# Reading a ComFB minibinder through its mutations

The target is the bacterial late competence development protein ComFB: MELHNYMEDAVSKNIDRILDRYKNVCKCNKCKLDITAIALNNLPPRYTVTEKGKLFTKVRELEPQYEVDIIREITKAIKIVSTQPHHE

The starting design is an 89-residue minibinder: NSLEDKDILIDLFRGYIRNLFLQHFPNDPRLAERLTSEVHRELKRAFRRSEGDDEALYEAVYFFIRDFRREPGEANARRILARALRILQ

Structure prediction before any mutation:
């Protein structure tokens, strides 16, 4: 069994799709991690206890605000990182 | 900031809206696609005309998803959409 913040999966599942919409934004691994960290720090955590190696199939049970919040925080983080890219 | 940025934001929600309708109308995917296109088109039109910031879009989409899950149905989708569009005014 392990403790897991479900929002890490939610951000990871969405970040590439969202980043691909922004043509003039750096998509290197460091910038993606910066975006992920900012987004996660602004999302309410959703901790759950899972058996190691089990797939998370509970996404359908998330409250609707998480879907909107994930997009909002990722897009806001993209704007922050794109103006101050750390890799430079 | 730009109309292109507004288009990016509203287009990002299309997949979630489609999944919402497909989950509720699993035996009628053509209806789900028509409703998705209708909701996306009307939100996009309203957001492009709006002078509000991105927060108004997030609130409108949140309102739509939340209320549709509480009271699903084709007629309810259109009624809920009309109320969500007022958030963008």
């Amino acid at each position: 069994m392990e403790l897991h913040n479900y929002m890490e999966d939610a951000v990871s599942k969405n970040i590439d799709r969202i980043l691909d919409r922004y043509k003039n934004v750096c998509k290197c691994n460091k910038c993606k991690l910066d975006i992920t960290a900012i987004a996660l720090n602004n999302l309410p955590p959703r901790y759950t206890v899972t058996e190691k190696g089990k797939l998370f199939t509970k996404v359908r049970e998330l409250e609707p605000q998480y879907e909107v919040d994930i997009i909002r925080e990722i897009t806001k983080a993209i704007k922050i990182v794109s103006t101050q890219p750390h890799h430079e | 900031n730009s109309l292109e940025d507004k288009d990016i934001l509203i287009d990002l929600f299309r997949g979630y809206i489609r999944n919402l309708f497909l989950q509720h109308f699993p035996n009628d995917p053509r209806l789900a696609e028509r409703l998705t296109s209708e909701v996306h088109r009307e939100l996009k039109r309203a957001f492009r005309r709006s002078e509000g910031d991105d927060e108004a879009l997030y609130e409108a989409v949140y309102f739509f998803i939340r209320d549709f899950r509480r009271e699903p149905g084709e007629a309810n989708a259109r009624r809920i959409l009309a109320r969500a569009l007022r958030i963008l005014q």

The site is a largely helical face of ComFB, where nonpolar Ile18, Pro64, Val68 and Ile71 lie among charged residues such as Arg21, Glu67, Arg72 and Lys79. The binder meets it with helices 1 and 3. Every effect reported here rests on how a prediction model rates the interface, so structures and outcomes alike are computed, not measured.

## Round 1: L9S and A75E

Problem: What happens with serine at position 9 in helix 1 and glutamate at position 75 in helix 4?

Solution: The pair brings a large predicted loss. Binder Leu9 originally rests against target Thr75, while binder Ala75 has no lasting contact. Losing the leucine's packing is a plausible cause, but the mutations come together and the variant cannot be placed reliably.

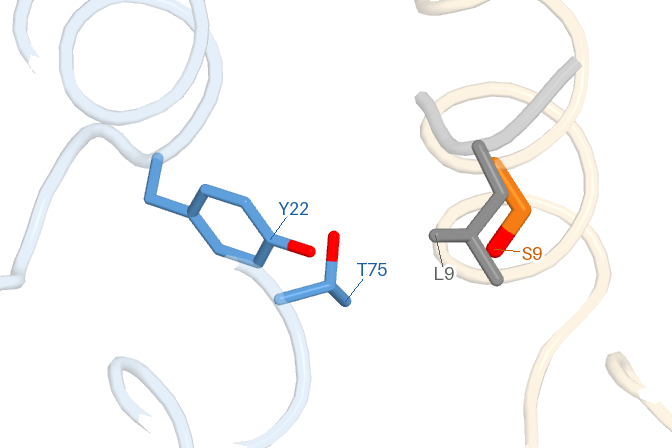
L9S beside target Tyr22 and Thr75, with the old side chain gray, the new one orange and target residues blue. Dashes in these pictures mark polar contacts in a single prediction; some don't hold up in repeat predictions, and the text doesn't count them.

## Round 2: Y58Q and I65R

Problem: How does helix 3 respond to two more polar side chains?

Solution: The variant ranks far lower than the start. Binder Tyr58 lies against target Arg72 and hydrogen-bonds to Thr75, and binder Ile65 touches target Pro64. The replacements give no dependable binding geometry, perhaps because they trade packing surfaces for groups that prefer water.

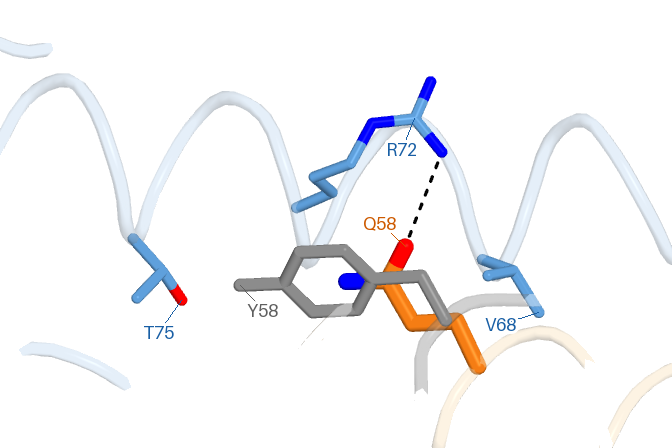
Y58Q with target Val68, Arg72 and Thr75.

## Round 3: E55R

Problem: What does reversing a charge in helix 3 do?

Solution: E55R is predicted to be deleterious. Binder Glu55 only grazes target Arg72 and Lys76, but both are positive, so an arginine here may be repelled. The variant's placement is too uncertain to confirm this.

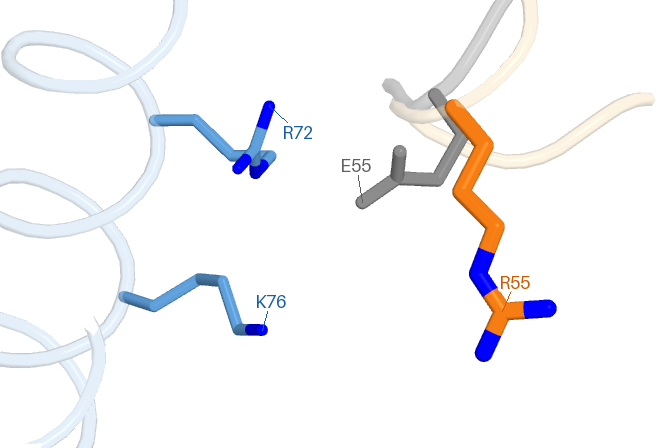
E55R with target Arg72 and Lys76.

## Round 4: L12V and F13W

Problem: What if one helix 1 residue shrinks while its neighbor grows?

Solution: The design is predicted to bind worse. In the start, binder Leu12 nestles against target Ile18 and Ile71 and has a backbone hydrogen bond with Arg17, while binder Phe13 covers target Val68 and Ile71. Valine may fall short, or tryptophan may crowd the patch; no trustworthy arrangement emerges to tell us.

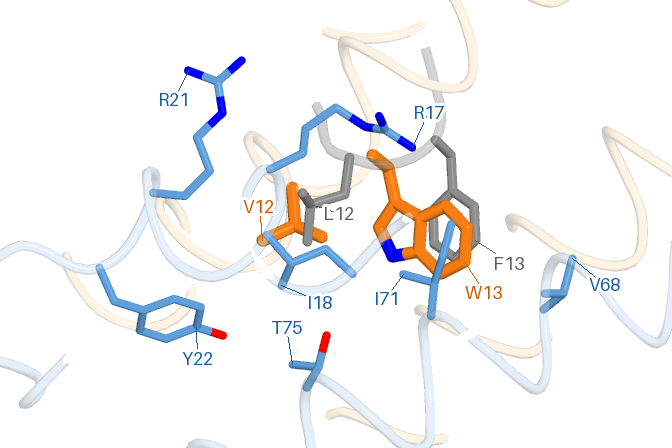
L12V and F13W among target residues including Arg17, Ile18, Val68 and Ile71.

## Round 5: A46K

Problem: Does a lysine in helix 2 make a difference?

Solution: A46K is predicted to be neutral and is not kept. Neither side chain engages the target consistently. Elsewhere, binder Tyr62 leaves target Pro64, and binder Arg69 loses its bonds to target Leu62 and Glu67, which suggests that those contacts are dispensable.

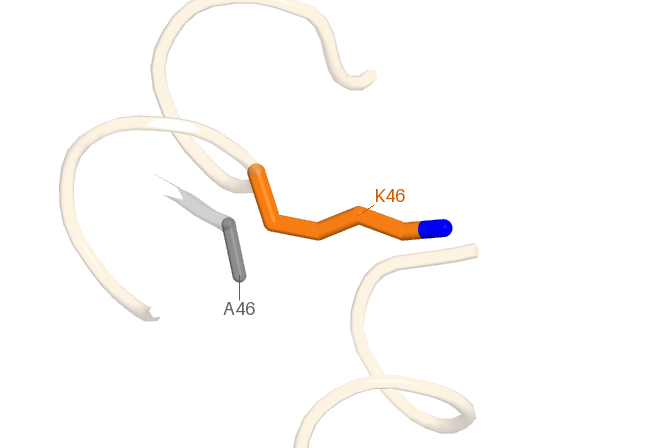
A46K, with no target residue near enough to draw.

## Round 6: I8P

Problem: How does proline fare at position 8 in helix 1?

Solution: The modelled interface deteriorates sharply. Binder Ile8 leans on target Arg21 and Tyr22, and with proline the binder finds no convincing position. Proline has less reach and lacks the backbone amide hydrogen that helices use, so both packing and helix shape may suffer.

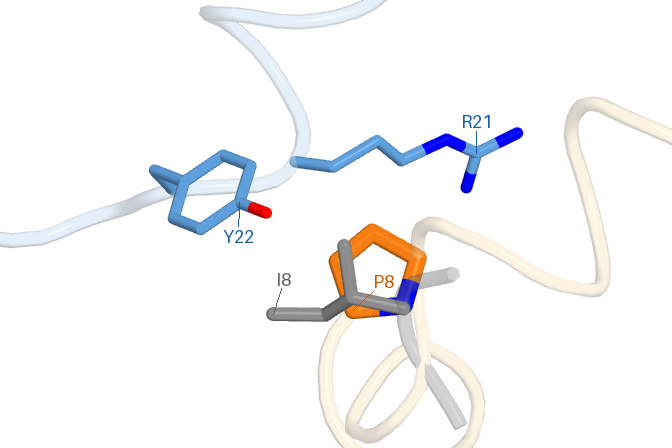
I8P with target Arg21 and Tyr22.

## Round 7: F13Y and I65V

Problem: What comes of adding a hydroxyl in helix 1 and trimming a side chain in helix 3?

Solution: The pair is predicted to be beneficial and becomes the best design so far. Binder Tyr13 keeps the ring on target Val68 and Ile71, while binder Val65 gives up target Pro64 and just brushes Val68.

Binder Tyr16 and Val61 now also meet target Val68, and binder Tyr58 hydrogen-bonds to target Asp69. In exchange, binder Leu12 loses its bond to target Arg17, and Tyr16 leaves target Asn14 and Ile71. A closer fit around Val68 may explain the gain, though neither mutation can be credited alone.

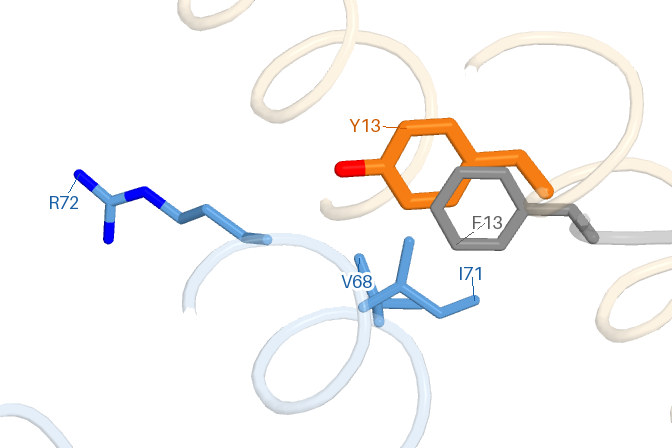
F13Y with target Val68, Ile71 and Arg72.

## Round 8: Q23D and Y58A

Problem: What follows from an aspartate in helix 1 and an alanine in helix 3?

Solution: This variant ranks far below the best design so far. Binder Gln23 has no regular partner, whereas Tyr58 spreads across target Val68, Asp69 and Arg72. Alanine can supply neither that surface nor the hydrogen bond to Asp69, making it the likelier reason the complex becomes uncertain.

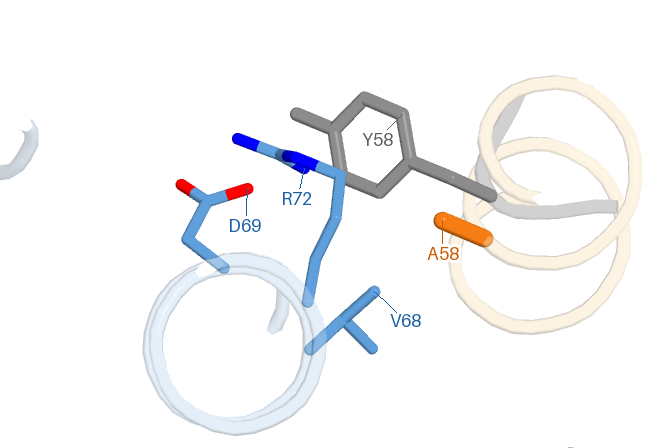
Y58A with target Val68, Asp69 and Arg72.

## Round 9: D54N and Y58A

Problem: What if Y58A is paired instead with asparagine one turn away in helix 3?

Solution: Again the predicted loss is large, with no reliable placement. Besides removing the ring, this pair neutralizes binder Asp54, the salt-bridge partner of target Lys79. Suspicion falls on the shared Y58A, but the cost of D54N remains unknown.

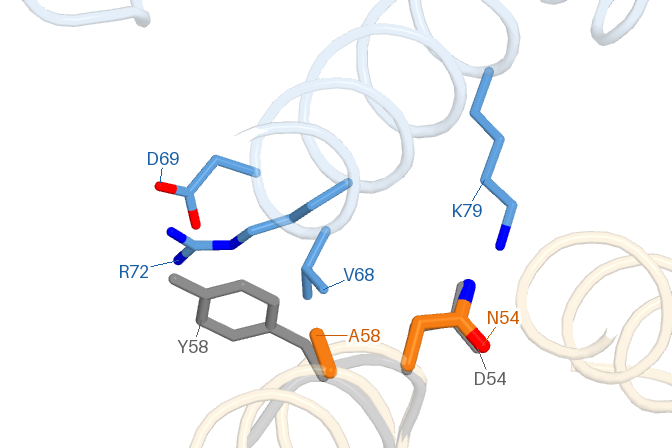
Y58A and D54N overlaid on the earlier design's pose, with target Val68, Asp69, Arg72 and Lys79.

## Round 10: Y58W

Problem: How does a larger ring do at position 58?

Solution: Y58W ranks about the same, so tyrosine stays. Binder Trp58 still sits against target Val68 and Arg72 and hydrogen-bonds to Asp69, though it no longer packs against that aspartate. Both side chains offer a flat ring and a hydrogen-bond donor, which probably explains the tolerance.

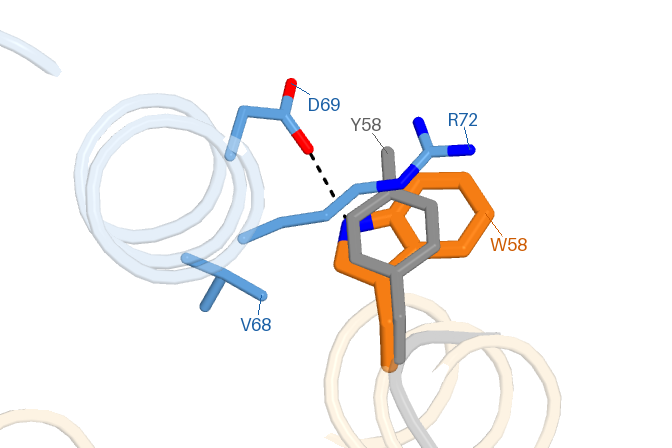
Y58W with target Val68, Asp69 and Arg72.

## Round 11: N19R

Problem: What does a long, positive side chain do at position 19 in helix 1?

Solution: N19R gives a predicted gain and is carried forward. Binder Asn19 has no steady partner, but arginine reaches target Glu67 to form a salt bridge. Binder Val65 also settles onto target Val68, and binder Tyr62 gains a backbone hydrogen bond with target Gln65. These additions apparently outweigh the like charges now close together: binder Arg19 near target Arg17, and binder Lys6 near target Lys79.

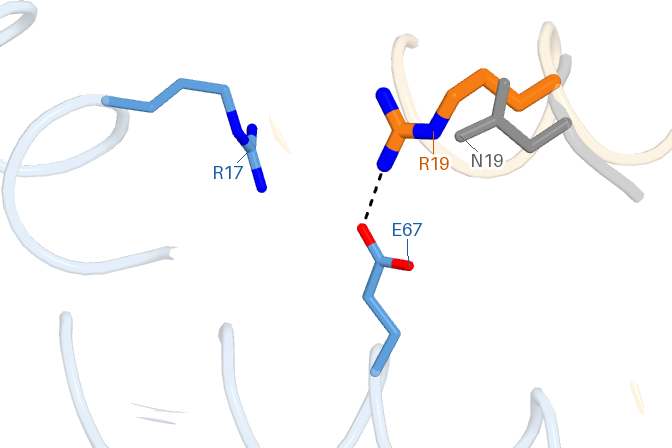
N19R with target Arg17 and Glu67.

## Round 12: Y58I

Problem: How does a branched, nonpolar residue suit position 58?

Solution: Y58I is predicted to be strongly deleterious, and the binding geometry becomes unclear. Isoleucine cannot donate a side-chain hydrogen bond to target Asp69 and probably cannot span Val68 and Arg72 as the ring does. Hydrophobicity alone seems insufficient.

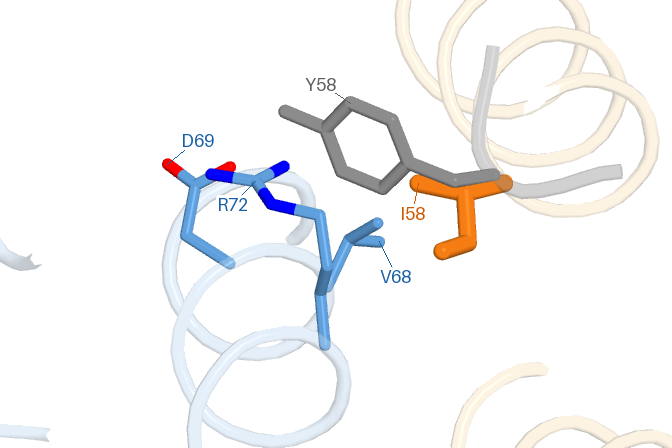
Y58I with target Val68, Asp69 and Arg72.

## Round 13: D5A

Problem: Does removing a charge early in helix 1 matter?

Solution: The predicted effect is neutral, and aspartate is retained. Binder Asp5 touches target Tyr22, a contact that alanine drops. Meanwhile binder Val65 picks up target Pro64, and binder Arg66 loses a backbone hydrogen bond with target Gln65. These changes appear to be minor or to cancel out.

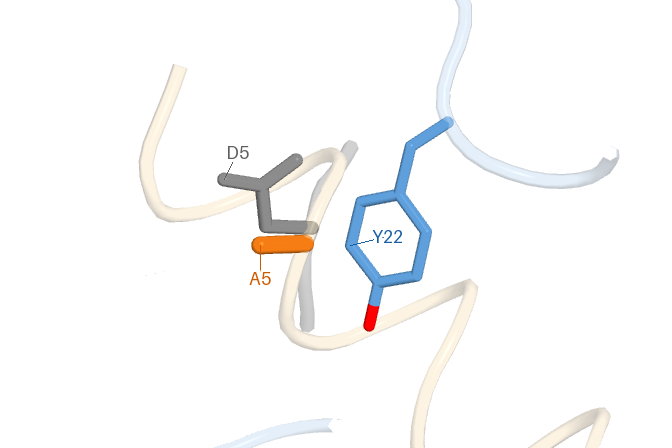
D5A with target Tyr22.

## Round 14: Y13L and D54P

Problem: What do leucine in helix 1 and proline in helix 3 do together?

Solution: The variant is predicted to bind much worse. Binder Leu13 only skims target Val68 and Ile71, which the ring had covered, and binder Pro54 forfeits the salt bridge to target Lys79. Binder Tyr58 also lets go of target Asp69, although binder Val65 gains target Pro64. Either mutation, or both, could be responsible.

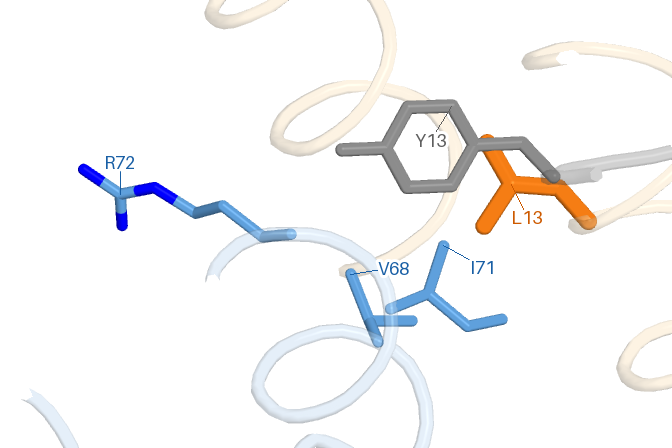
Y13L with target Val68, Ile71 and Arg72.

## Round 15: Y58D

Problem: What happens with an acidic residue at position 58?

Solution: Y58D produces a large predicted loss and no credible docking. Aspartate might seem a match for target Arg72, but it removes the ring from Val68 and puts a negative charge where tyrosine had bonded to Asp69. Lost packing and repulsion probably both contribute.

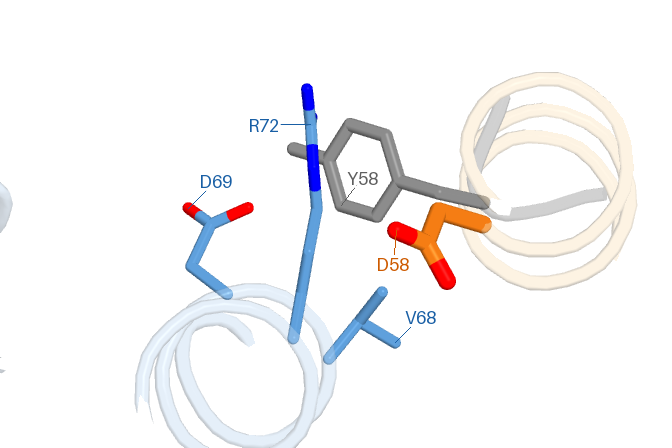
Y58D with target Val68, Asp69 and Arg72.

## Round 16: Y16P and R19Y

Problem: How does helix 1 take proline at position 16 with tyrosine at position 19?

Solution: The modelled interface improves, and both mutations are kept. Binder Tyr16 had contacted target Pro64, Glu67 and Val68, with a hydrogen bond to the Pro64 backbone; the compact Pro16 fits against Glu67, Val68 and Ile71. Binder Tyr19 trades the arginine's salt bridge for a hydrogen bond to the backbone of target Leu62 and packing against Glu63 and Pro64.

Binder Leu20, Gln23 and Val65 also gather on target Pro64, with Val65 leaving Val68, and the like-charge pairings from round 11 disappear. Proline may make room for this closer approach, but neither mutation is tested alone.

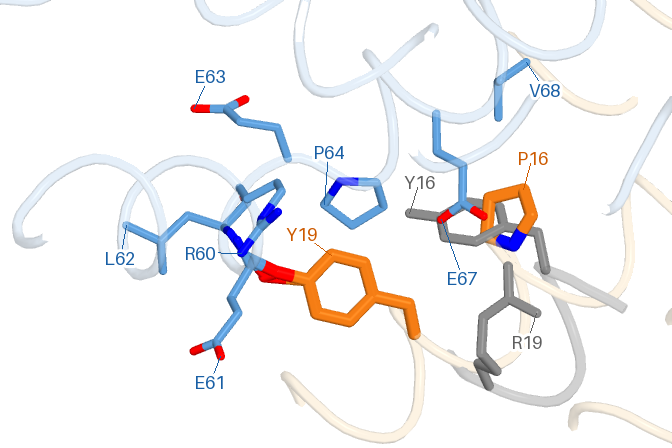
Y16P and R19Y with target residues including Leu62, Glu63, Pro64, Glu67 and Val68.

## The final design: F13Y, Y16P, N19Y and I65V

The round 16 design is the best overall and ranks far higher than the start: NSLEDKDILIDLYRGPIRYLFLQHFPNDPRLAERLTSEVHRELKRAFRRSEGDDEALYEAVYFFVRDFRREPGEANARRILARALRILQ

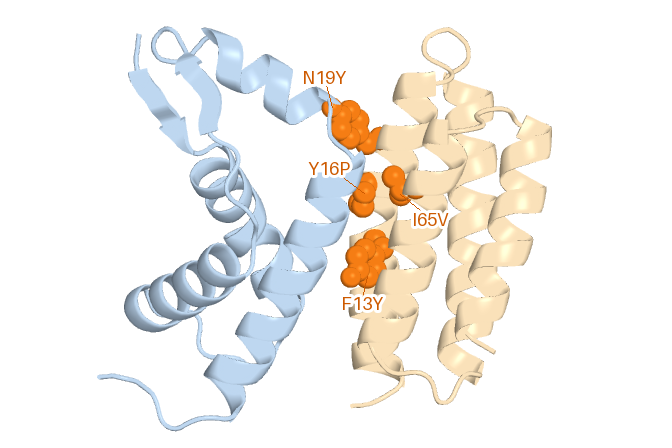
The whole final complex, with the target pale blue, the binder pale orange and side chains that differ from the start as orange spheres.

## What ComFB wants from a binder

The clearest predicted preference is at binder position 58: an aromatic ring with a hydrogen-bond donor, covering target Val68 and Arg72 while bonding to Asp69. Tyrosine and tryptophan serve about equally. Isoleucine and aspartate rank far lower, as do the pairs containing alanine or glutamine.

Along helix 1, the predictions favor nonpolar Ile8, Leu9 and Leu12, with Tyr13 over target Val68 and Ile71. They also favor binder Pro16 with Tyr19, which extends the interface toward target Leu62 and Pro64, and a small nonpolar Val65 nearby on helix 3. Most of this evidence comes from paired mutations, so it supports combinations more firmly than single residues.

Opposite target Lys79 and Arg72, the favored design keeps acidic Asp54 and Glu55, and its Asp11 pairs with target Arg21. The predictions argue against arginine at binder position 55, losing the ring at 58 and proline at 8. Proline does appear at 16 in the top-ranked design, so it is best judged position by position.